Q: The target is large ribosomal subunit protein bL21 from Chloroflexota: MKKDLYAIIETGGKQYKVSPGDKVEVDFLNVGNGKDVELEKVLFIADSGDQIIGKPVVEKAKVTATCLEESKGEKVIVFKYKNKVRYRRKKGHRQLFSKLEIRDIIKPDGKAMSKPKKAKATAGGNS

The starting antibody Fv, numbered sequentially along each chain, is: VH: EVQLVESGGGLVQPGGSLRLSCAASGFTFSDYGMSWVRQAPGKGLEWVANILRLGTTTYYLDSLKGRFTISRDNAKNSLYLQMNSLRAEDTAVYYCARKDSNGKGYLDPWGQGTLVTVSS VL: DIQMTQSPSSLSASVGDRVTITCRASQGNSKRLAWYQQKPGKAPKLLLYAASTLQSGVPSRFSGSGSGTDFTLTISSLQPEDFATYYCQQEYNFLFTFGQGTKVEIK

A: None of these binders has been made or tested, so all structures and binding effects are predictions.

Q: What does the first round, heavy Leu52Phe/Ser101Tyr with light Asn93Ile, do?

A: Computed binding goes down sharply. Leu52 originally rests against target Asp36, while the other two only graze the target. The variant has no reliable pose, so no single substitution can be blamed. The starting design remains the reference, the best so far on which each round builds.

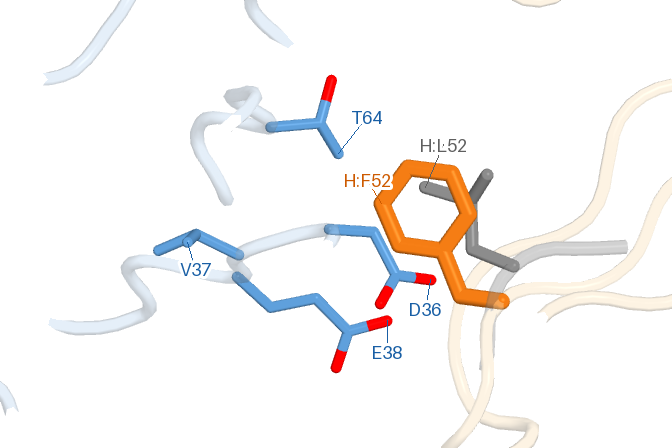
Heavy Leu52Phe near target Asp36, Val37, Glu38 and Thr64, with the old side chain gray, the new one orange and the target blue. Each close-up shows one of several predicted models, with close polar atoms joined by dashes; the discussion ignores those that don't recur across predictions.

Q: What about heavy Leu54Ser?

A: Computed binding clearly goes up. Leucine hardly reaches target Glu38, whereas serine hydrogen-bonds to it; a small hydroxyl probably suits that carboxylate better than a hydrocarbon does. The pose shifts, and heavy Asp31 stops packing against target Lys35. This becomes the reference.

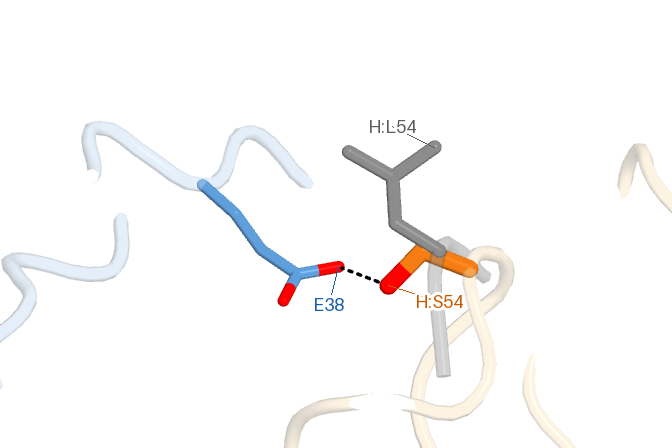
Heavy Leu54Ser beside target Glu38.

Q: Next come heavy Lys104Tyr and light Arg32Tyr/Leu95Arg.

A: They send computed binding up by a large margin. Light Arg32 forms a salt bridge with target Glu101 but lies close to the like-charged Arg103. Tyrosine hydrogen-bonds to Glu101 and still packs against Arg103, plausibly relieving repulsion.

Light 95 trades packing on target Lys115 for faint contact with Asp104 and Ala112, heavy 104 has no stable contact either way, and heavy Ser101 loses its packing on target Lys35. The credit cannot be divided, and all three enter the reference.

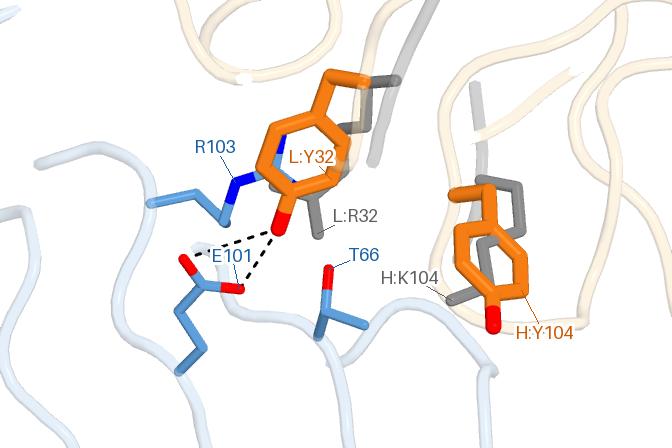
Light Arg32Tyr and heavy Lys104Tyr with target Thr66, Glu101 and Arg103.

Q: And heavy Asn102Thr?

A: Computed binding holds about level. Asparagine brushes target Gly34, and threonine brushes both Asn33 and Gly34, suggesting a peripheral position. Light Tyr32 loses its packing on target Arg103. The reference keeps Asn102.

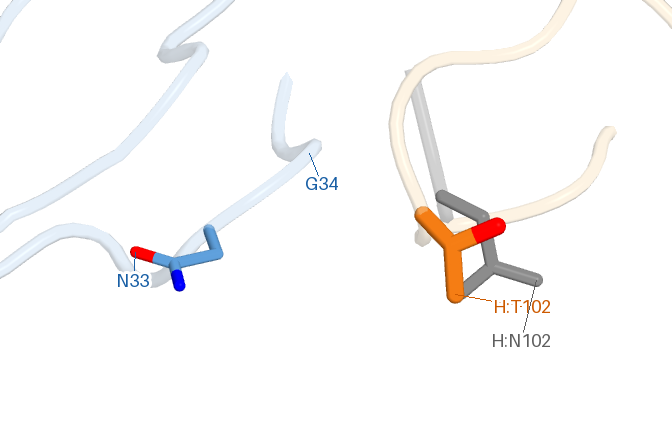
Heavy Asn102Thr near target Asn33 and Gly34.

Q: How does heavy Asp31Leu/Leu52Lys/Tyr59Trp fare?

A: Computed binding goes far down. In the reference, Asp31 again packs against target Lys35, Leu52 lies on Asp36 and Glu38, and Tyr59 hydrogen-bonds to Thr64. Lysine might seem suited to those two acids, but no dependable pose emerges to show whether it reaches them. The set is dropped.

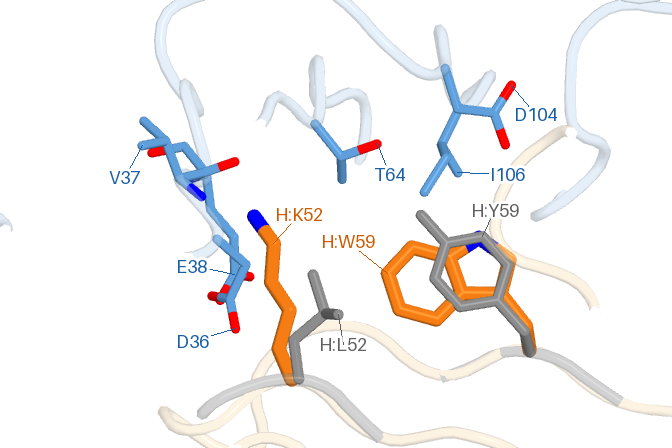
Heavy Leu52Lys/Tyr59Trp laid onto the earlier pose, near target Asp36, Glu38, Thr64 and Asp104.

Q: What happens with heavy Asp31Tyr and light Tyr32His/Phe94Ile?

A: A steep drop in computed binding rules them out. Light Phe94 normally spans target Asp36, Thr64 and Arg103, and Tyr32 engages Glu101 and Arg103. Smaller side chains may cover this surface poorly, but the pose is uncertain and the heavy substitution could also contribute.

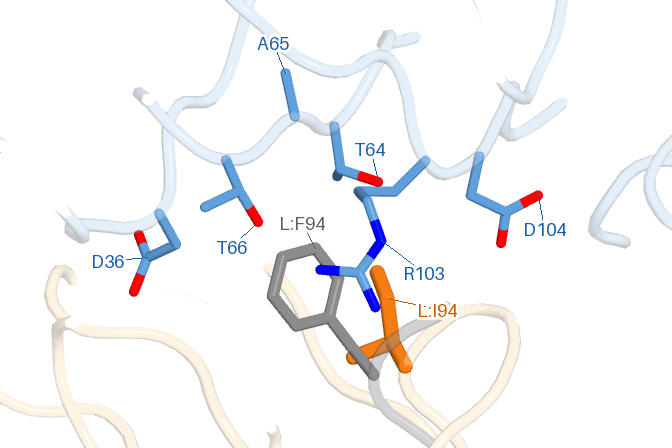
Light Phe94Ile laid onto the earlier pose, near target Asp36, Thr64 and Arg103.

Q: And heavy Thr57Val/Tyr59Phe/Ser101Arg?

A: Computed binding goes down a long way. Two hydroxyls disappear: Thr57's, bonded to target Glu38 and Lys62, and Tyr59's, bonded to Thr64. The antibody docks differently, with Val57 and Phe59 against target Val31 and Arg101 near the like-charged target Lys60. The hydroxyls may help locate the heavy chain, and the reference retains them.

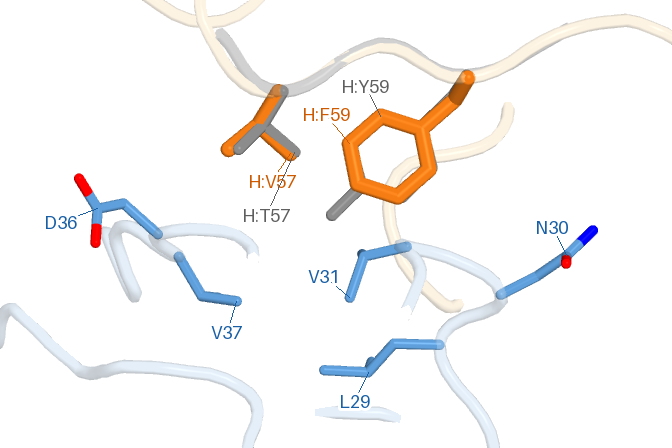
Heavy Thr57Val/Tyr59Phe near target Leu29, Asn30, Val31 and Asp36, with the old binder laid onto the new pose.

Q: What does heavy Ser101Gly do alone?

A: Computed binding plainly goes down. Serine only skims target Asn33, Gly34 and Lys35. Glycine gains a backbone hydrogen bond to Lys35, but heavy Arg53 loses its bond to the backbone of target Asp36. That exchange, or a looser loop, may be the cost. Ser101 stays.

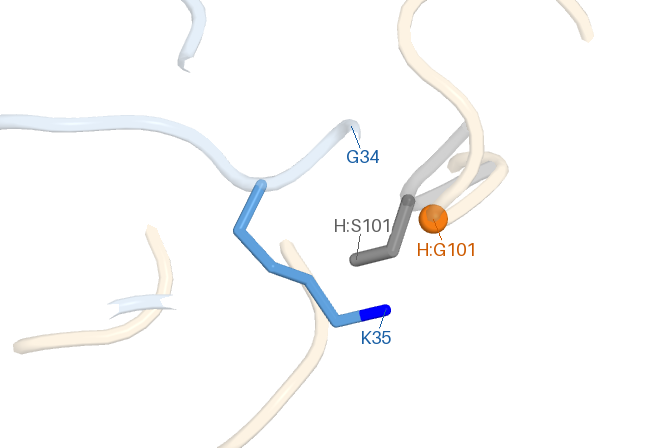
Heavy Ser101Gly beside target Gly34 and Lys35, with the old binder laid onto the new pose.

Q: And heavy Thr57Val by itself?

A: That is enough to take computed binding sharply down. Valine has nearly threonine's shape and packs against target Glu38, Lys62 and Thr64, but cannot hydrogen-bond to the two charged residues. Heavy Ser101 gains packing on target Lys35, while heavy Leu52 loses it on Glu38. The hydroxyl appears to be what matters, and Thr57 is kept.

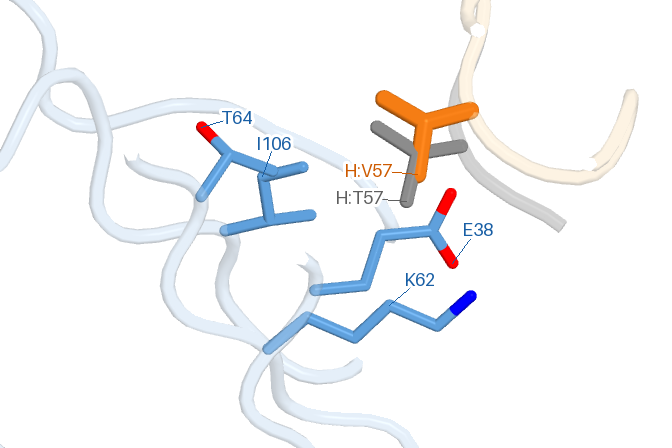
Heavy Thr57Val among target Glu38, Lys62, Thr64 and Ile106.

Q: What comes of heavy Gly103Asn?

A: Computed binding goes down steeply. Glycine pairs backbone to backbone with target Gly34. Asparagine bonds to that backbone too and packs on Thr66, but the pose shifts. Light Tyr92 picks up target Lys115, while light Lys31 loses its salt bridge to Glu101 and light Tyr32 its packing on Arg103. Making room for a side chain probably disturbs the light chain's fit, so glycine remains.

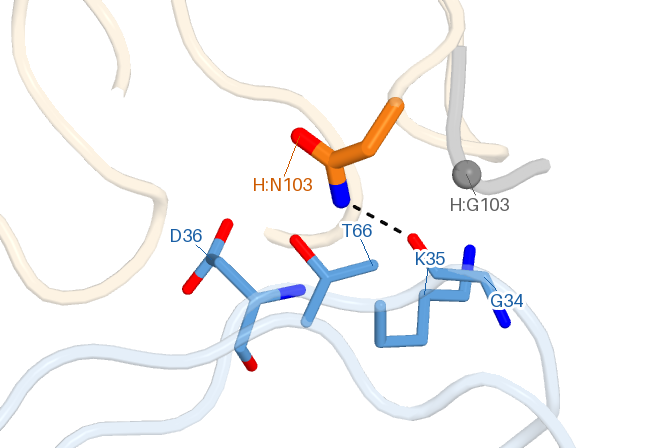
Heavy Gly103Asn near target Gly34, Lys35, Asp36 and Thr66.

Q: How about heavy Ser101Ala with light Tyr32Trp/Arg95Thr?

A: The fall in computed binding is large. Tryptophan is bulkier than Tyr32 and lacks its hydroxyl, which may upset the fit at target Glu101 and Arg103. The other two positions make only marginal contact in the reference. With no trustworthy pose, the cause stays open, and none is kept.

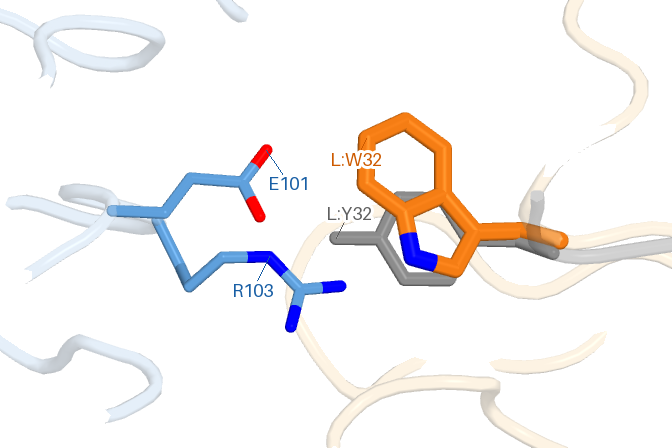
Light Tyr32Trp laid onto the earlier pose, beside target Glu101 and Arg103.

Q: And heavy Leu52Tyr with light Asn93Asp/Phe94Tyr?

A: Computed binding again goes far down. Light Asn93 packs against target Arg103 and hydrogen-bonds to its backbone; aspartate could attract the arginine but cannot donate a hydrogen bond. The tyrosines also enlarge two packing residues. These are only possible causes, since the variant finds no convincing pose. The reference stands.

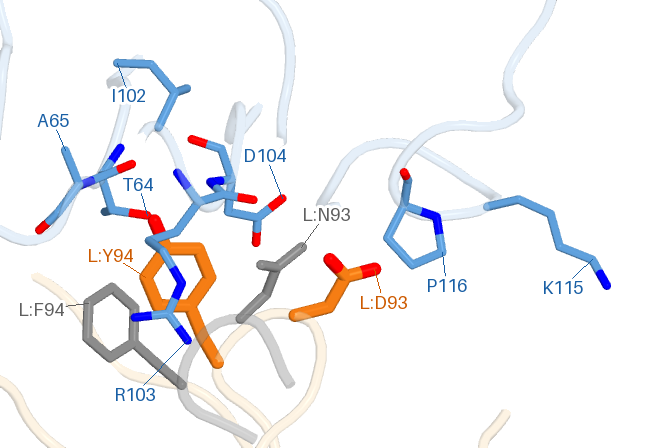
Light Asn93Asp/Phe94Tyr laid onto the earlier pose, near target Thr64, Arg103, Asp104 and Lys115.

Q: What does heavy Asp31Thr/Ser54Gly/Ser101Thr give?

A: Computed binding goes down markedly, and the set is discarded. Glycine removes the hydroxyl that bonds to target Glu38, and the threonines replace two neighbors of Lys35. The predicted placement is too uncertain to separate these effects.

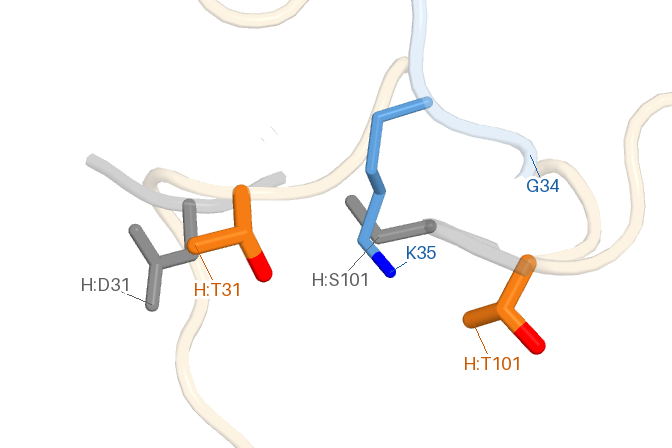
Heavy Asp31Thr/Ser101Thr near target Gly34 and Lys35.

Q: And heavy Ser54Gly/Thr56Tyr/Tyr59Leu?

A: Down goes computed binding, by a wide margin. In the reference, Ser54 hydrogen-bonds to target Glu38, Thr56 to Glu38 and Lys62, and Tyr59 to Thr64. The variant adopts another pose: Gly54 reaches Glu38 through its backbone, Tyr56 lies across target residues 36 to 38, and Leu59 grazes Asn30 and Val31. Packing apparently cannot replace the polar network, and the reference is unchanged.

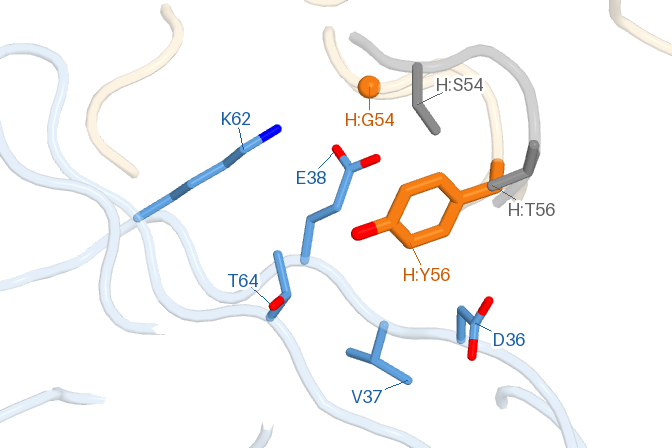
Heavy Ser54Gly/Thr56Tyr near target Asp36, Glu38 and Lys62, with the old binder laid onto the new pose.

Q: What about heavy Leu52Lys with light Tyr92Ile/Phe94Gln?

A: Computed binding goes sharply down. Three packing residues change together: Leu52 on target Asp36 and Glu38, Tyr92 on Pro116, and Phe94 on Asp36, Thr64 and Arg103. Lost packing is a plausible cause, though no credible pose supports it. These are not adopted.

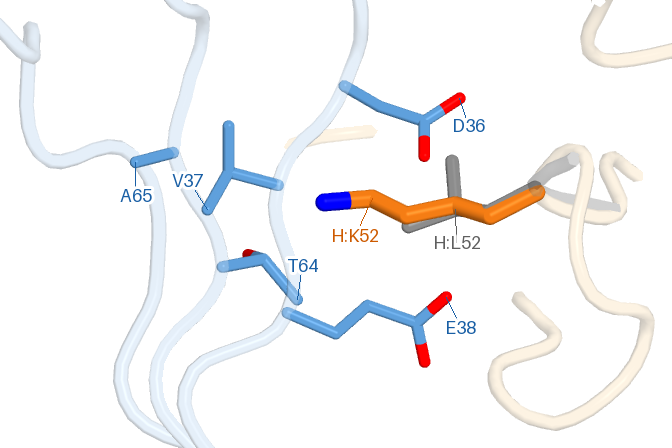
Heavy Leu52Lys laid onto the earlier pose, near target Asp36, Val37, Glu38 and Thr64.

Q: Which design is best overall?

A: The round three reference, carrying heavy Leu54Ser/Lys104Tyr and light Arg32Tyr/Leu95Arg. Its computed binding is far above the start's, and its interface is confidently predicted.

Its sequence is: VH: EVQLVESGGGLVQPGGSLRLSCAASGFTFSDYGMSWVRQAPGKGLEWVANILRSGTTTYYLDSLKGRFTISRDNAKNSLYLQMNSLRAEDTAVYYCARKDSNGYGYLDPWGQGTLVTVSS VL: DIQMTQSPSSLSASVGDRVTITCRASQGNSKYLAWYQQKPGKAPKLLLYAASTLQSGVPSRFSGSGSGTDFTLTISSLQPEDFATYYCQQEYNFRFTFGQGTKVEIK

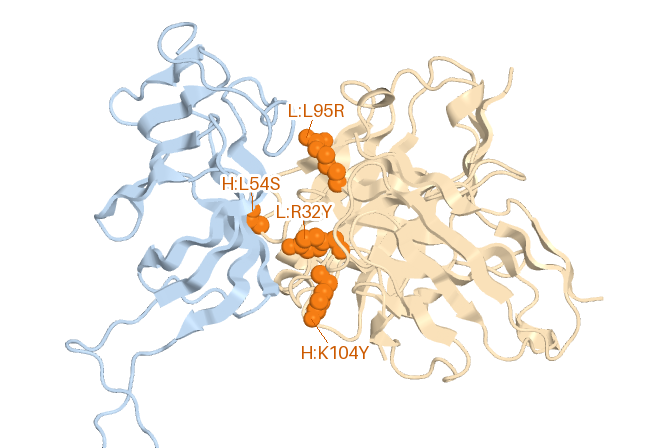
The final complex, with the target pale blue, the binder pale orange and side chains that differ from the start as orange spheres.

Q: What does this target want from a binder?

A: The predictions favor small hydroxyl side chains facing target Glu38 and Lys62: heavy Ser54, Thr56 and Thr57, with single substitutions supporting 54 and 57. Nearby, heavy Tyr59 bonds to Thr64, and heavy Arg53 holds Asp36 through backbone bonds and a salt bridge. Heavy 103 is best left as glycine against target Gly34, and heavy 101 as serine.

At target Glu101 and Arg103, the favored arrangement pairs light Lys31 and Glu91 with their opposite charges, while neutral light Tyr32 and Asn93 supply hydrogen bonds and packing. Heavy Leu52 and light Phe94 and Tyr92 add further packing, though they are only ever replaced in combinations.

The predictions argue against trading the Glu38-facing hydroxyls for hydrocarbon, adding a side chain at heavy 103, changing several established contacts at once and, more tentatively, placing a positive charge beside target Arg103.